# Nanobody variants against the ribonuclease P protein component

The target was the ribonuclease P protein component from *Desulfotalea psychrophila*.

Target sequence: MERYRLPKTAFVRKGWEYDAVYRGGRRLHGVGFTIIYLLNSTENNRLGISVHRKLRGAVKRNRIKRIIRECFRLHRDIFPQKADIVFAVRPGFALSSPEQIRQAVGSLCGTPCGVCNEKA

Starting nanobody sequence: DVQLVESGGGLVQAGGSLRLSCAASGFTFSYYVMYWGRQAPGKGREWVSGITRGGNFAAYASSVKGRFTISRDNAKNTLYLQMNNLKPEDTALYYCARERPFSYYDDDDDDFHWGQGTQVTVSS

This is the structural model for those sequences.
Amino acid sequence: MERYRLPKTAFVRKGWEYDAVYRGGRRLHGVGFTIIYLLNSTENNRLGISVHRKLRGAVKRNRIKRIIRECFRLHRDIFPQKADIVFAVRPGFALSSPEQIRQAVGSLCGTPCGVCNEKA
Amino acid sequence: DVQLVESGGGLVQAGGSLRLSCAASGFTFSYYVMYWGRQAPGKGREWVSGITRGGNFAAYASSVKGRFTISRDNAKNTLYLQMNNLKPEDTALYYCARERPFSYYDDDDDDFHWGQGTQVTVSS
Repeated sequence: MERYRLPKTAFVRKGWEYDAVYRGGRRLHGVGFTIIYLLNSTENNRLGISVHRKLRGAVKRNRIKRIIRECFRLHRDIFPQKADIVFAVRPGFALSSPEQIRQAVGSLCGTPCGVCNEKA
Repeated sequence: DVQLVESGGGLVQAGGSLRLSCAASGFTFSYYVMYWGRQAPGKGREWVSGITRGGNFAAYASSVKGRFTISRDNAKNTLYLQMNNLKPEDTALYYCARERPFSYYDDDDDDFHWGQGTQVTVSS
């Protein structure tokens, strides 16, 4: 299966962008993670990832970031739309694949995200 | 005052079952993601399982998946852990935990409000 790369514009990159989301964003509470999102004035959502410092080890931290980015790439529509998003990984995070992340994020259906698998 | 009181621990033979309960008070229970953690002798505290506010999604550590089932009853302000096919390595002090609000500055064990725990001992 051929995979499409996301452009750099699909990601929250600057520290002040993260700070804006933390300060003004709404929260969706998962098991071992929180999705914090702040509506932006564009048609596109953007993803930032924050891994809690208590989750130690560079290999583990990079793997967590990789599977979250892959889930976003494959299933962008289940994440908050028209928003800057911080996926805050917390102690208690045990998801190990993009599919597990998709199911966990999808379980927040009925929140401000509003997107369920029923819509394409 | 947040209060989490665990019960249902005990001594059980390998292969046996136990059901743990956690009675919650001092906060709106249904507003929080809830967790079970455990601490074996000489080890750090580890995450076991967590469950969403409404109980519609649960996650498990790989070491307990398929054997343990987390559930909650929001009307009774109670969290549960059904533990089946217990093994000696499951021996630990088991803690109920409430998630703290996210804090940018906290990077220690203060991310949760923990109960006092209930001891589970699995003999071989």

Every structure and every effect on binding described here was computed, not measured.

## 1. D111Q

D111, in the binder's CDR3, only grazed target K54. With D111Q, predicted binding held, and the starting sequence remained the working design. The glutamine hydrogen-bonded to target H52 and R90 and rested against H52 and P91. Binder F102 lost its contact with target R90, however, so gains and losses may have cancelled.

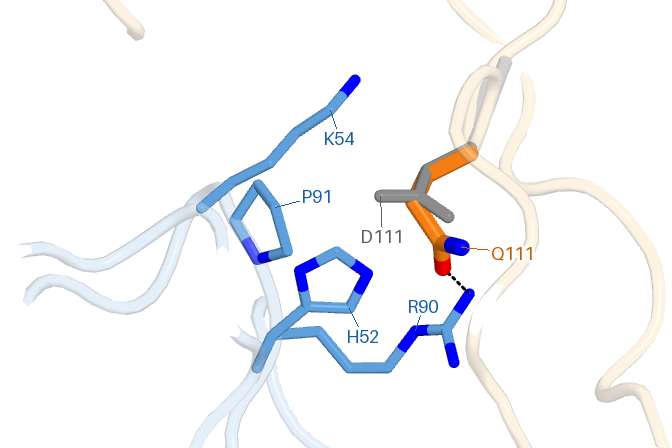
D111Q, with the old side chain in gray, the new one in orange, and target H52, K54, R90 and P91 in blue. Throughout, dashed lines are the polar contacts of just the one model drawn; some don't hold up in repeat predictions, and the text doesn't count them.

## 2. F57T

F57, in CDR2, lay against Q103, A104 and S107 on a target helix. The F57T variant was predicted to bind worse and was set aside. It could not be placed reliably on the target. A small, branched threonine probably could not cover the helical surface as the phenyl ring had.

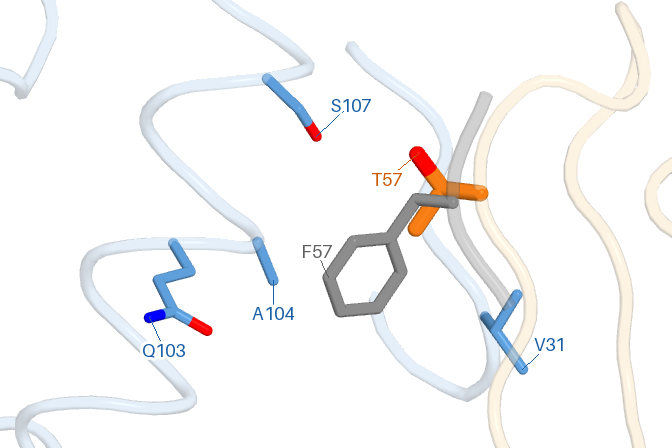
F57T with target V31, Q103, A104 and S107.

## 3. N56Y

N56, in CDR2, hydrogen-bonded to the backbone of target S107. The N56Y mutation left predicted affinity about the same and was not kept. Y56 made a backbone-to-backbone hydrogen bond with target A120 instead. Such a bond needs no particular side chain, suggesting that the ring added little.

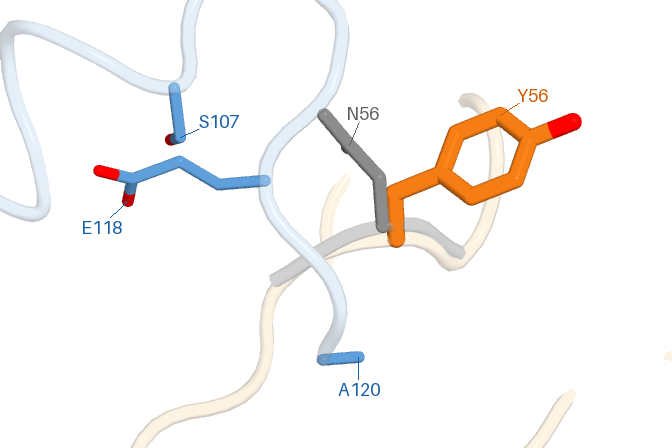
N56Y with target S107, E118 and A120.

## 4. F112V

F112, in CDR3, sat against target P91. The computed effect of F112V on binding was strongly negative, and the variant was dropped. No dependable model of the complex emerged. Aromatic rings stack well on proline, and valine probably lacked both the reach and the flat face to do so.

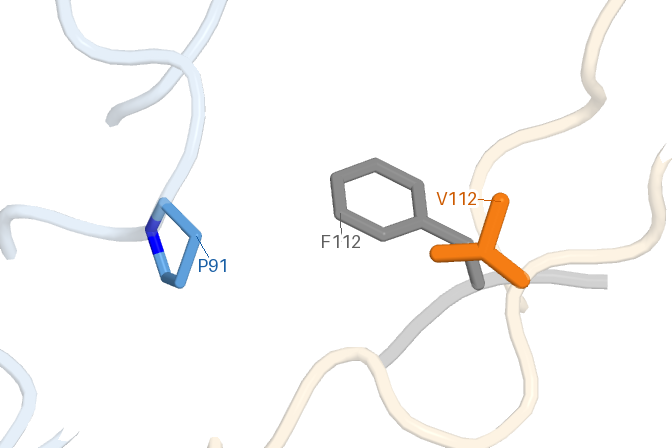
F112V with target P91.

## 5. N56T

N56T put a shorter polar residue in place of the binder asparagine that bonded to the backbone of target S107. It left modelled binding essentially as it was and was not adopted. T56 touched target E118, while binder F57 lost contact with target S107. Together with N56Y, this suggested that the original hydrogen bond was dispensable.

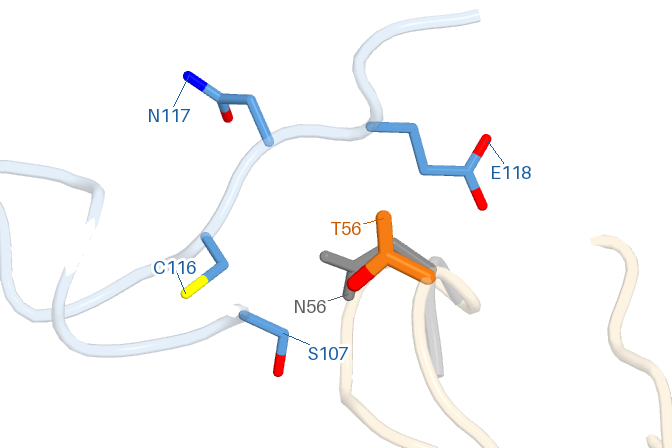
N56T with target S107, C116, N117 and E118.

## 6. T52R and D106L

T52 in CDR2 brushed target V31, and D106 in CDR3 brushed target H52. With T52R and D106L together, predicted binding worsened sharply, and both were discarded. The variant had no trustworthy placement. Arginine may have crowded the interface, or leucine may have suited the basic target loop poorly, but the two effects could not be separated.

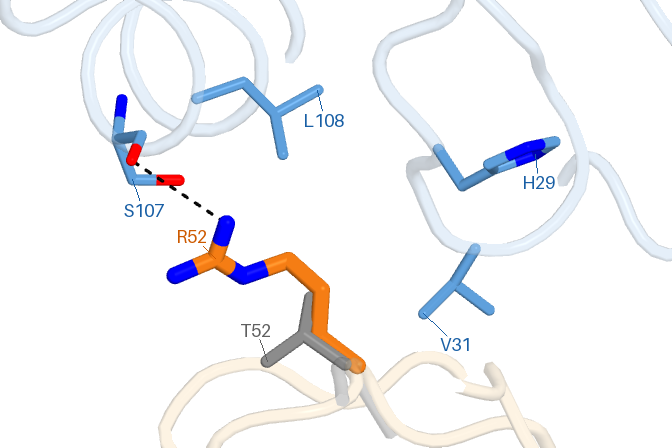
T52R with target H29, V31, S107 and L108.

## 7. Y104W and D107E

In CDR3, Y104 leaned on target Y22, and D107 lightly touched target H52 and R53. The Y104W/D107E variant was expected to bind about as well as the working design and did not replace it. W104 preserved the Y22 contact, and E107 formed a salt bridge with target R53. Either aromatic residue seemed adequate, and the bridge may have been worth little because water competes for charged groups.

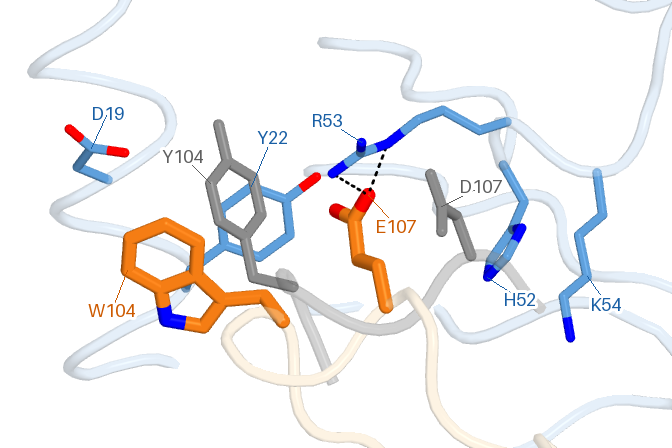
Y104W and D107E with target D19, Y22, H52, R53 and K54.

## 8. I51A and F112L

I51 in CDR2 had marginal contact with target V31, while binder F112 rested on target P91. Combined, I51A and F112L severely compromised predicted affinity and were not retained. The binding geometry was uncertain. Losing the ring at 112 fitted the F112V result, although I51A might also have loosened the nanobody's own core.

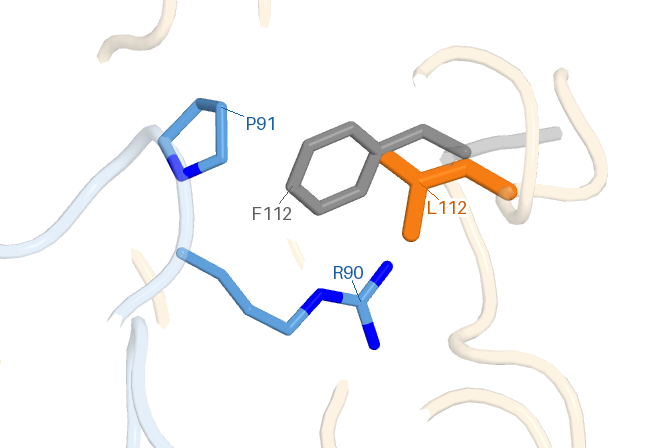
F112L with target R90 and P91.

## 9. R100G

R100, in CDR3, hydrogen-bonded through its backbone to target R90. The predicted effect of R100G was positive, and this variant became the working design. G100 only skimmed R90, but binder Y105 gained a hydrogen bond to target D19 and contact with target Y22. Glycine may have let the loop settle more comfortably, while also removing a positive charge near a basic surface.

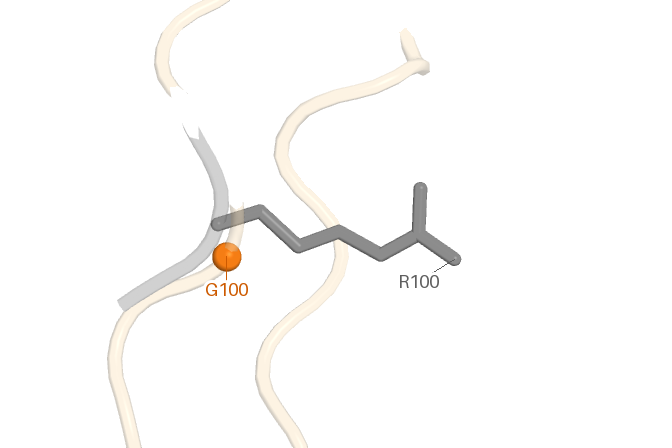
R100G, with no target residue near enough to be drawn.

## 10. F102I

In the working design, CDR3 residue F102 contacted target Y22, T34, I36, A88 and R90. F102I left computed binding about where it was and was not carried forward. Isoleucine touched target H29, T34 and R90, and binder E99 lost its salt bridge to R90. Despite its broad footprint, the ring appeared replaceable, though new contacts near the target's C terminus may have compensated.

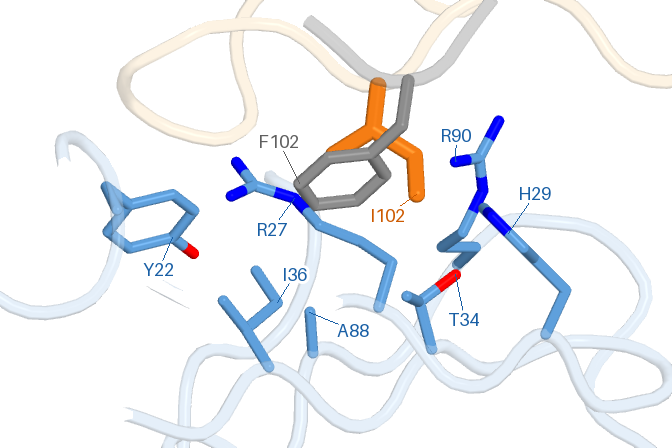
F102I with target Y22, R27, H29, T34, I36, A88 and R90.

## 11. F57S

Binder F57 covered target Q103, A104 and S107. With F57S, predicted binding worsened, so phenylalanine stayed. Serine scarcely reached target V31 and S107. The hydrogen bond from binder N56 to target S107 and the salt bridge from binder E99 to target R90 also disappeared. As with threonine, a small polar group seemed a poor substitute for a broad hydrophobic face.

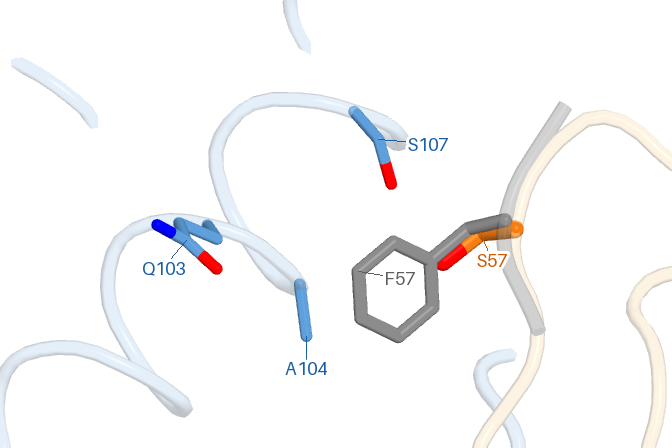
F57S with target Q103, A104 and S107.

## 12. D108W and D110W

In CDR3, D108 grazed target R53 and K54, and D110 had no consistent partner. The D108W/D110W variant was predicted to bind about equally well and was not kept. W108 lay against target R53, while W110 contacted target R90 and P91 and hydrogen-bonded through its backbone to target K54. The nanobody shifted, and its F102 left target Y22 and T34, so the added bulk apparently traded one set of contacts for another.

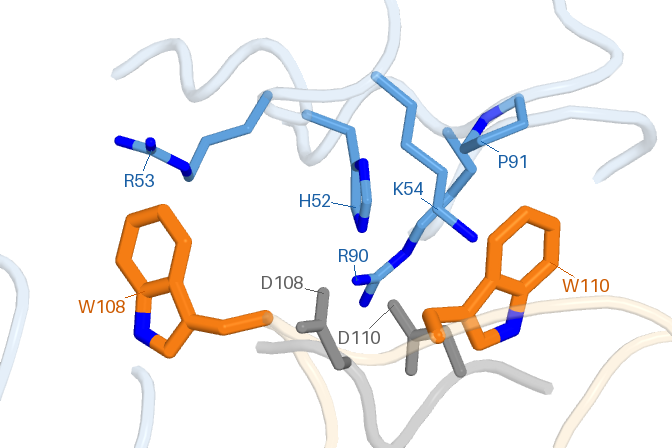
D108W and D110W with target H52, R53, K54, R90 and P91.

## 13. F112Y

Binder F112 made only light contact with target P91 in the working design. The F112Y mutation slightly boosted predicted affinity and was carried forward alongside R100G. Tyrosine hydrogen-bonded to the P91 backbone, and binder Y35 gained packing against target G32. The likely advantage was a hydroxyl added without giving up the aromatic ring.

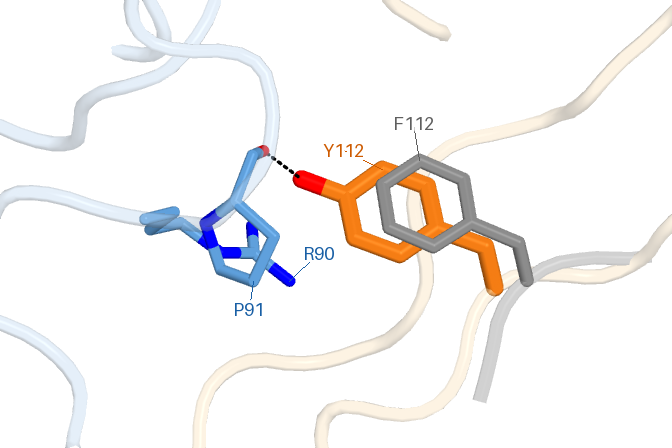
F112Y with target R90 and P91.

## 14. D106S

Binder D106 lay at the fringe of target H52 and R53. The modelled effect of D106S was neutral, and the working design was unchanged. Serine found no lasting target contact, suggesting that this position contributed little directly. Binder Y112 lost its hydrogen bond to the target P91 backbone, while framework residue W47 gained one.

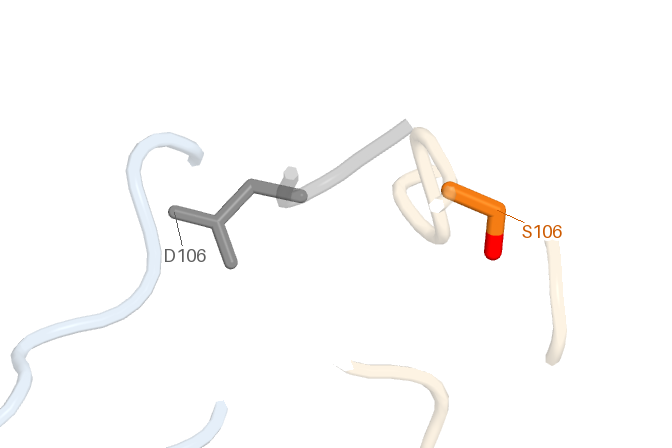
D106S, with the old binder overlaid on the new pose and no target residue close enough to be drawn.

## 15. R53P and F102Y

The binder's R53, in CDR2, lay against target H29 and hydrogen-bonded to it, and its F102 touched target Y22, I36, A88 and R90. R53P with F102Y greatly weakened predicted binding, and neither was kept. No reliable pose was obtained. Proline could have removed the H29 interaction and strained CDR2, or the tyrosine hydroxyl could have fitted badly among nonpolar groups. Neither mutation could be blamed alone.

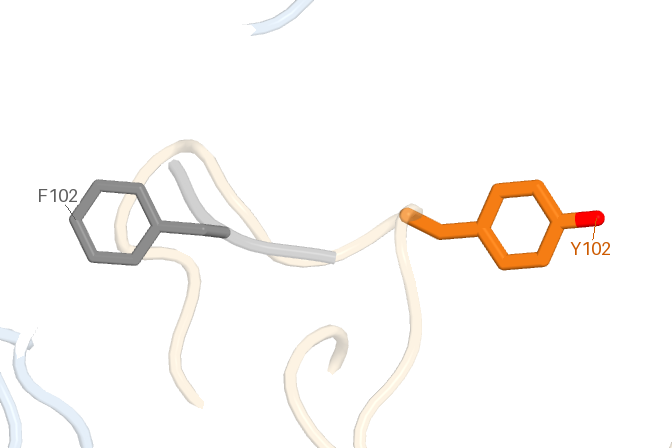
F102Y, with the old binder overlaid on the new pose and no target residue within drawing distance.

## 16. G54R and F102V

G54 in CDR2 had no regular contact with the target, whereas binder F102 met target Y22, I36, A88 and R90. With G54R and F102V, predicted binding improved, and both entered the working design. R54 just reached target C109, V102 sat against target T34 and R90, and binder D107 gained packing and a salt bridge with target R53. A smaller residue at 102 may have let CDR3 adjust, but neither mutation was tested alone, so the credit could not be assigned.

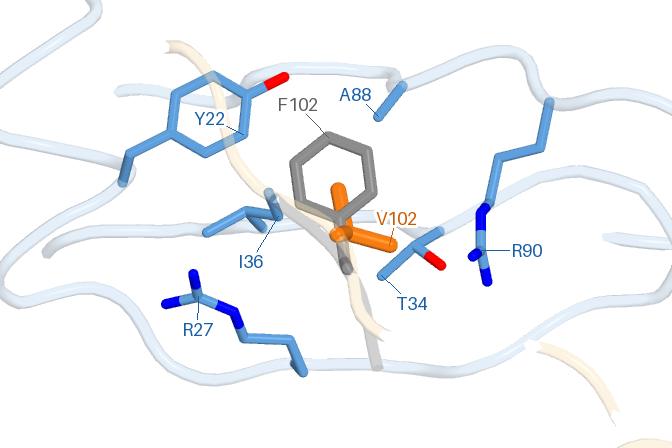
F102V with target Y22, R27, T34, I36, A88 and R90.

## 17. R53A

Binder R53 still held target H29 through packing and a hydrogen bond. The R53A variant was predicted to bind worse and was dropped. Alanine lost H29 and only brushed target A120. Farther away, binder G100 lost a backbone hydrogen bond to target R90, and binder D107 lost its bridge to the target's own R53. The long, polar arginine in CDR2 probably helped to position the whole nanobody.

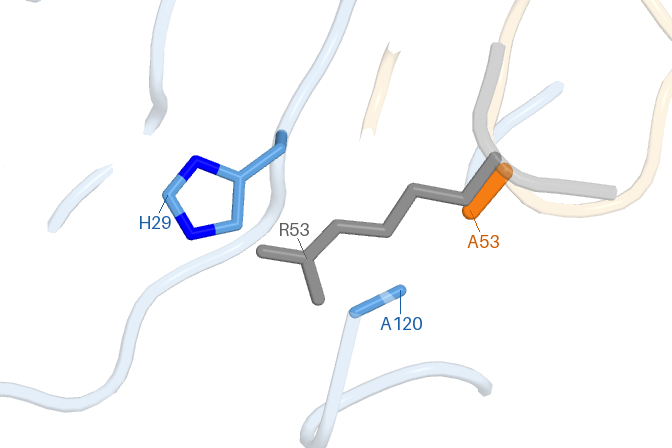
Binder R53A with target H29 and A120.

## 18. G100L

In the working design, the backbone of binder G100 hydrogen-bonded to target R90. The G100L mutation compromised predicted affinity, so glycine was retained. Leucine barely met R90, binder V102 came away from target T34 and R90, and binder Y112 lost its bond to target P91. Since glycine outperformed both arginine and leucine, small size or backbone freedom seemed a better explanation than charge alone.

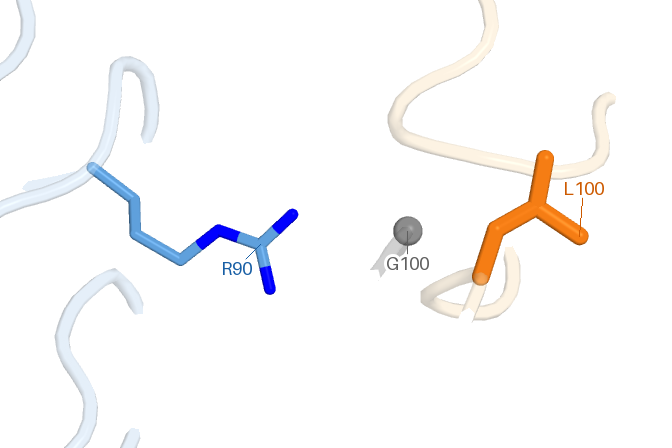
G100L with target R90.

## 19. D107E and Y112E

Binder D107 formed a salt bridge with target R53, while binder Y112 lay against target R90 and bonded to the P91 backbone. The computed effect of D107E with Y112E was strongly negative, and the pair was rejected. The complex could not be modelled with confidence. D107E had been tolerated alongside Y104W, whereas every variant lacking a ring at 112 had fared badly, making Y112E the likelier, though unproven, cause.

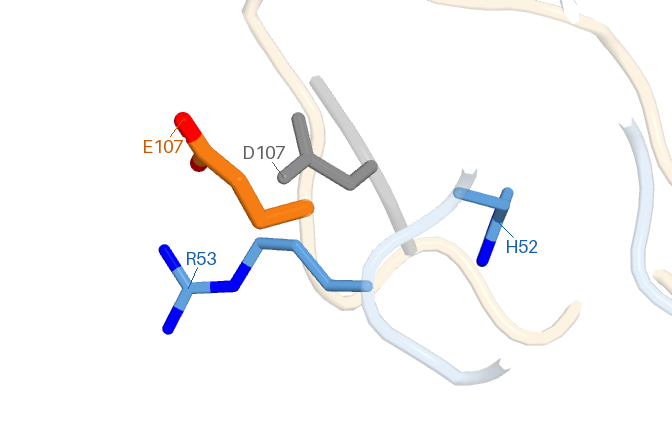
D107E with target H52 and R53.

## The final design

The highest-ranked design carried G54R, R100G, F102V and F112Y. It was predicted to bind far better than the starting nanobody, with moderate confidence in the modelled interface.

Final nanobody sequence: DVQLVESGGGLVQAGGSLRLSCAASGFTFSYYVMYWGRQAPGKGREWVSGITRRGNFAAYASSVKGRFTISRDNAKNTLYLQMNNLKPEDTALYYCAREGPVSYYDDDDDDYHWGQGTQVTVSS

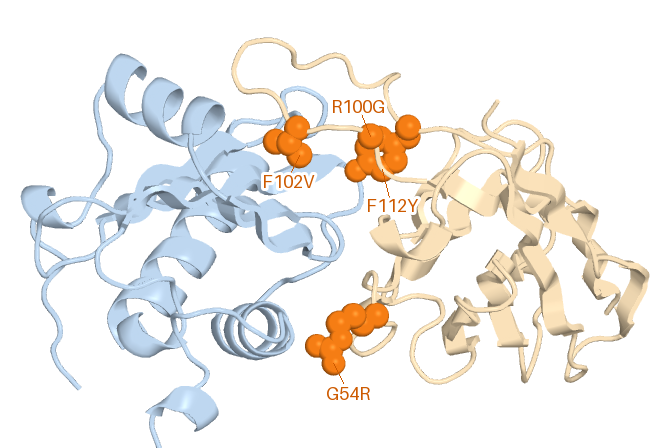
The final complex, with the target in pale blue, the binder in pale orange, and side chains that differ from the start as orange spheres.

## What this target wants from a binder

The predictions favored aromatic rings at two binder positions: phenylalanine at 57, against the target helix bearing Q103, A104 and S107, and a ring at 112, beside target P91. Tyrosine was slightly preferred there, probably because it could also bond to the backbone. Arginine was favored at binder position 53, where it engaged target H29.

Around target R90, the predictions favored glycine at binder position 100. In the final model, R90 was held by the backbones of binder G100 and P101, a salt bridge from E99, and packing from V102 and Y112. Position 102 accepted branched hydrophobic residues as well as phenylalanine. Binder V33, Y35, W47 and A59 covered target residues 29–32, P91 and G92, but were never varied.

At the edges, the final model placed an aromatic residue at binder position 104 against target Y22, and acidic residues at 107 and 109 against target R53 and K54. Changing binder N56, D106 or D111 alone, or adding tryptophans at 108 and 110, brought no predicted benefit even when new contacts appeared.

The predictions argued against small polar residues at binder position 57, nonaromatic residues at 112, bulky side chains at 100, and shortening the arginine at 53. They also strongly disfavored T52R with D106L and R53P with F102Y, each assessed only as a pair.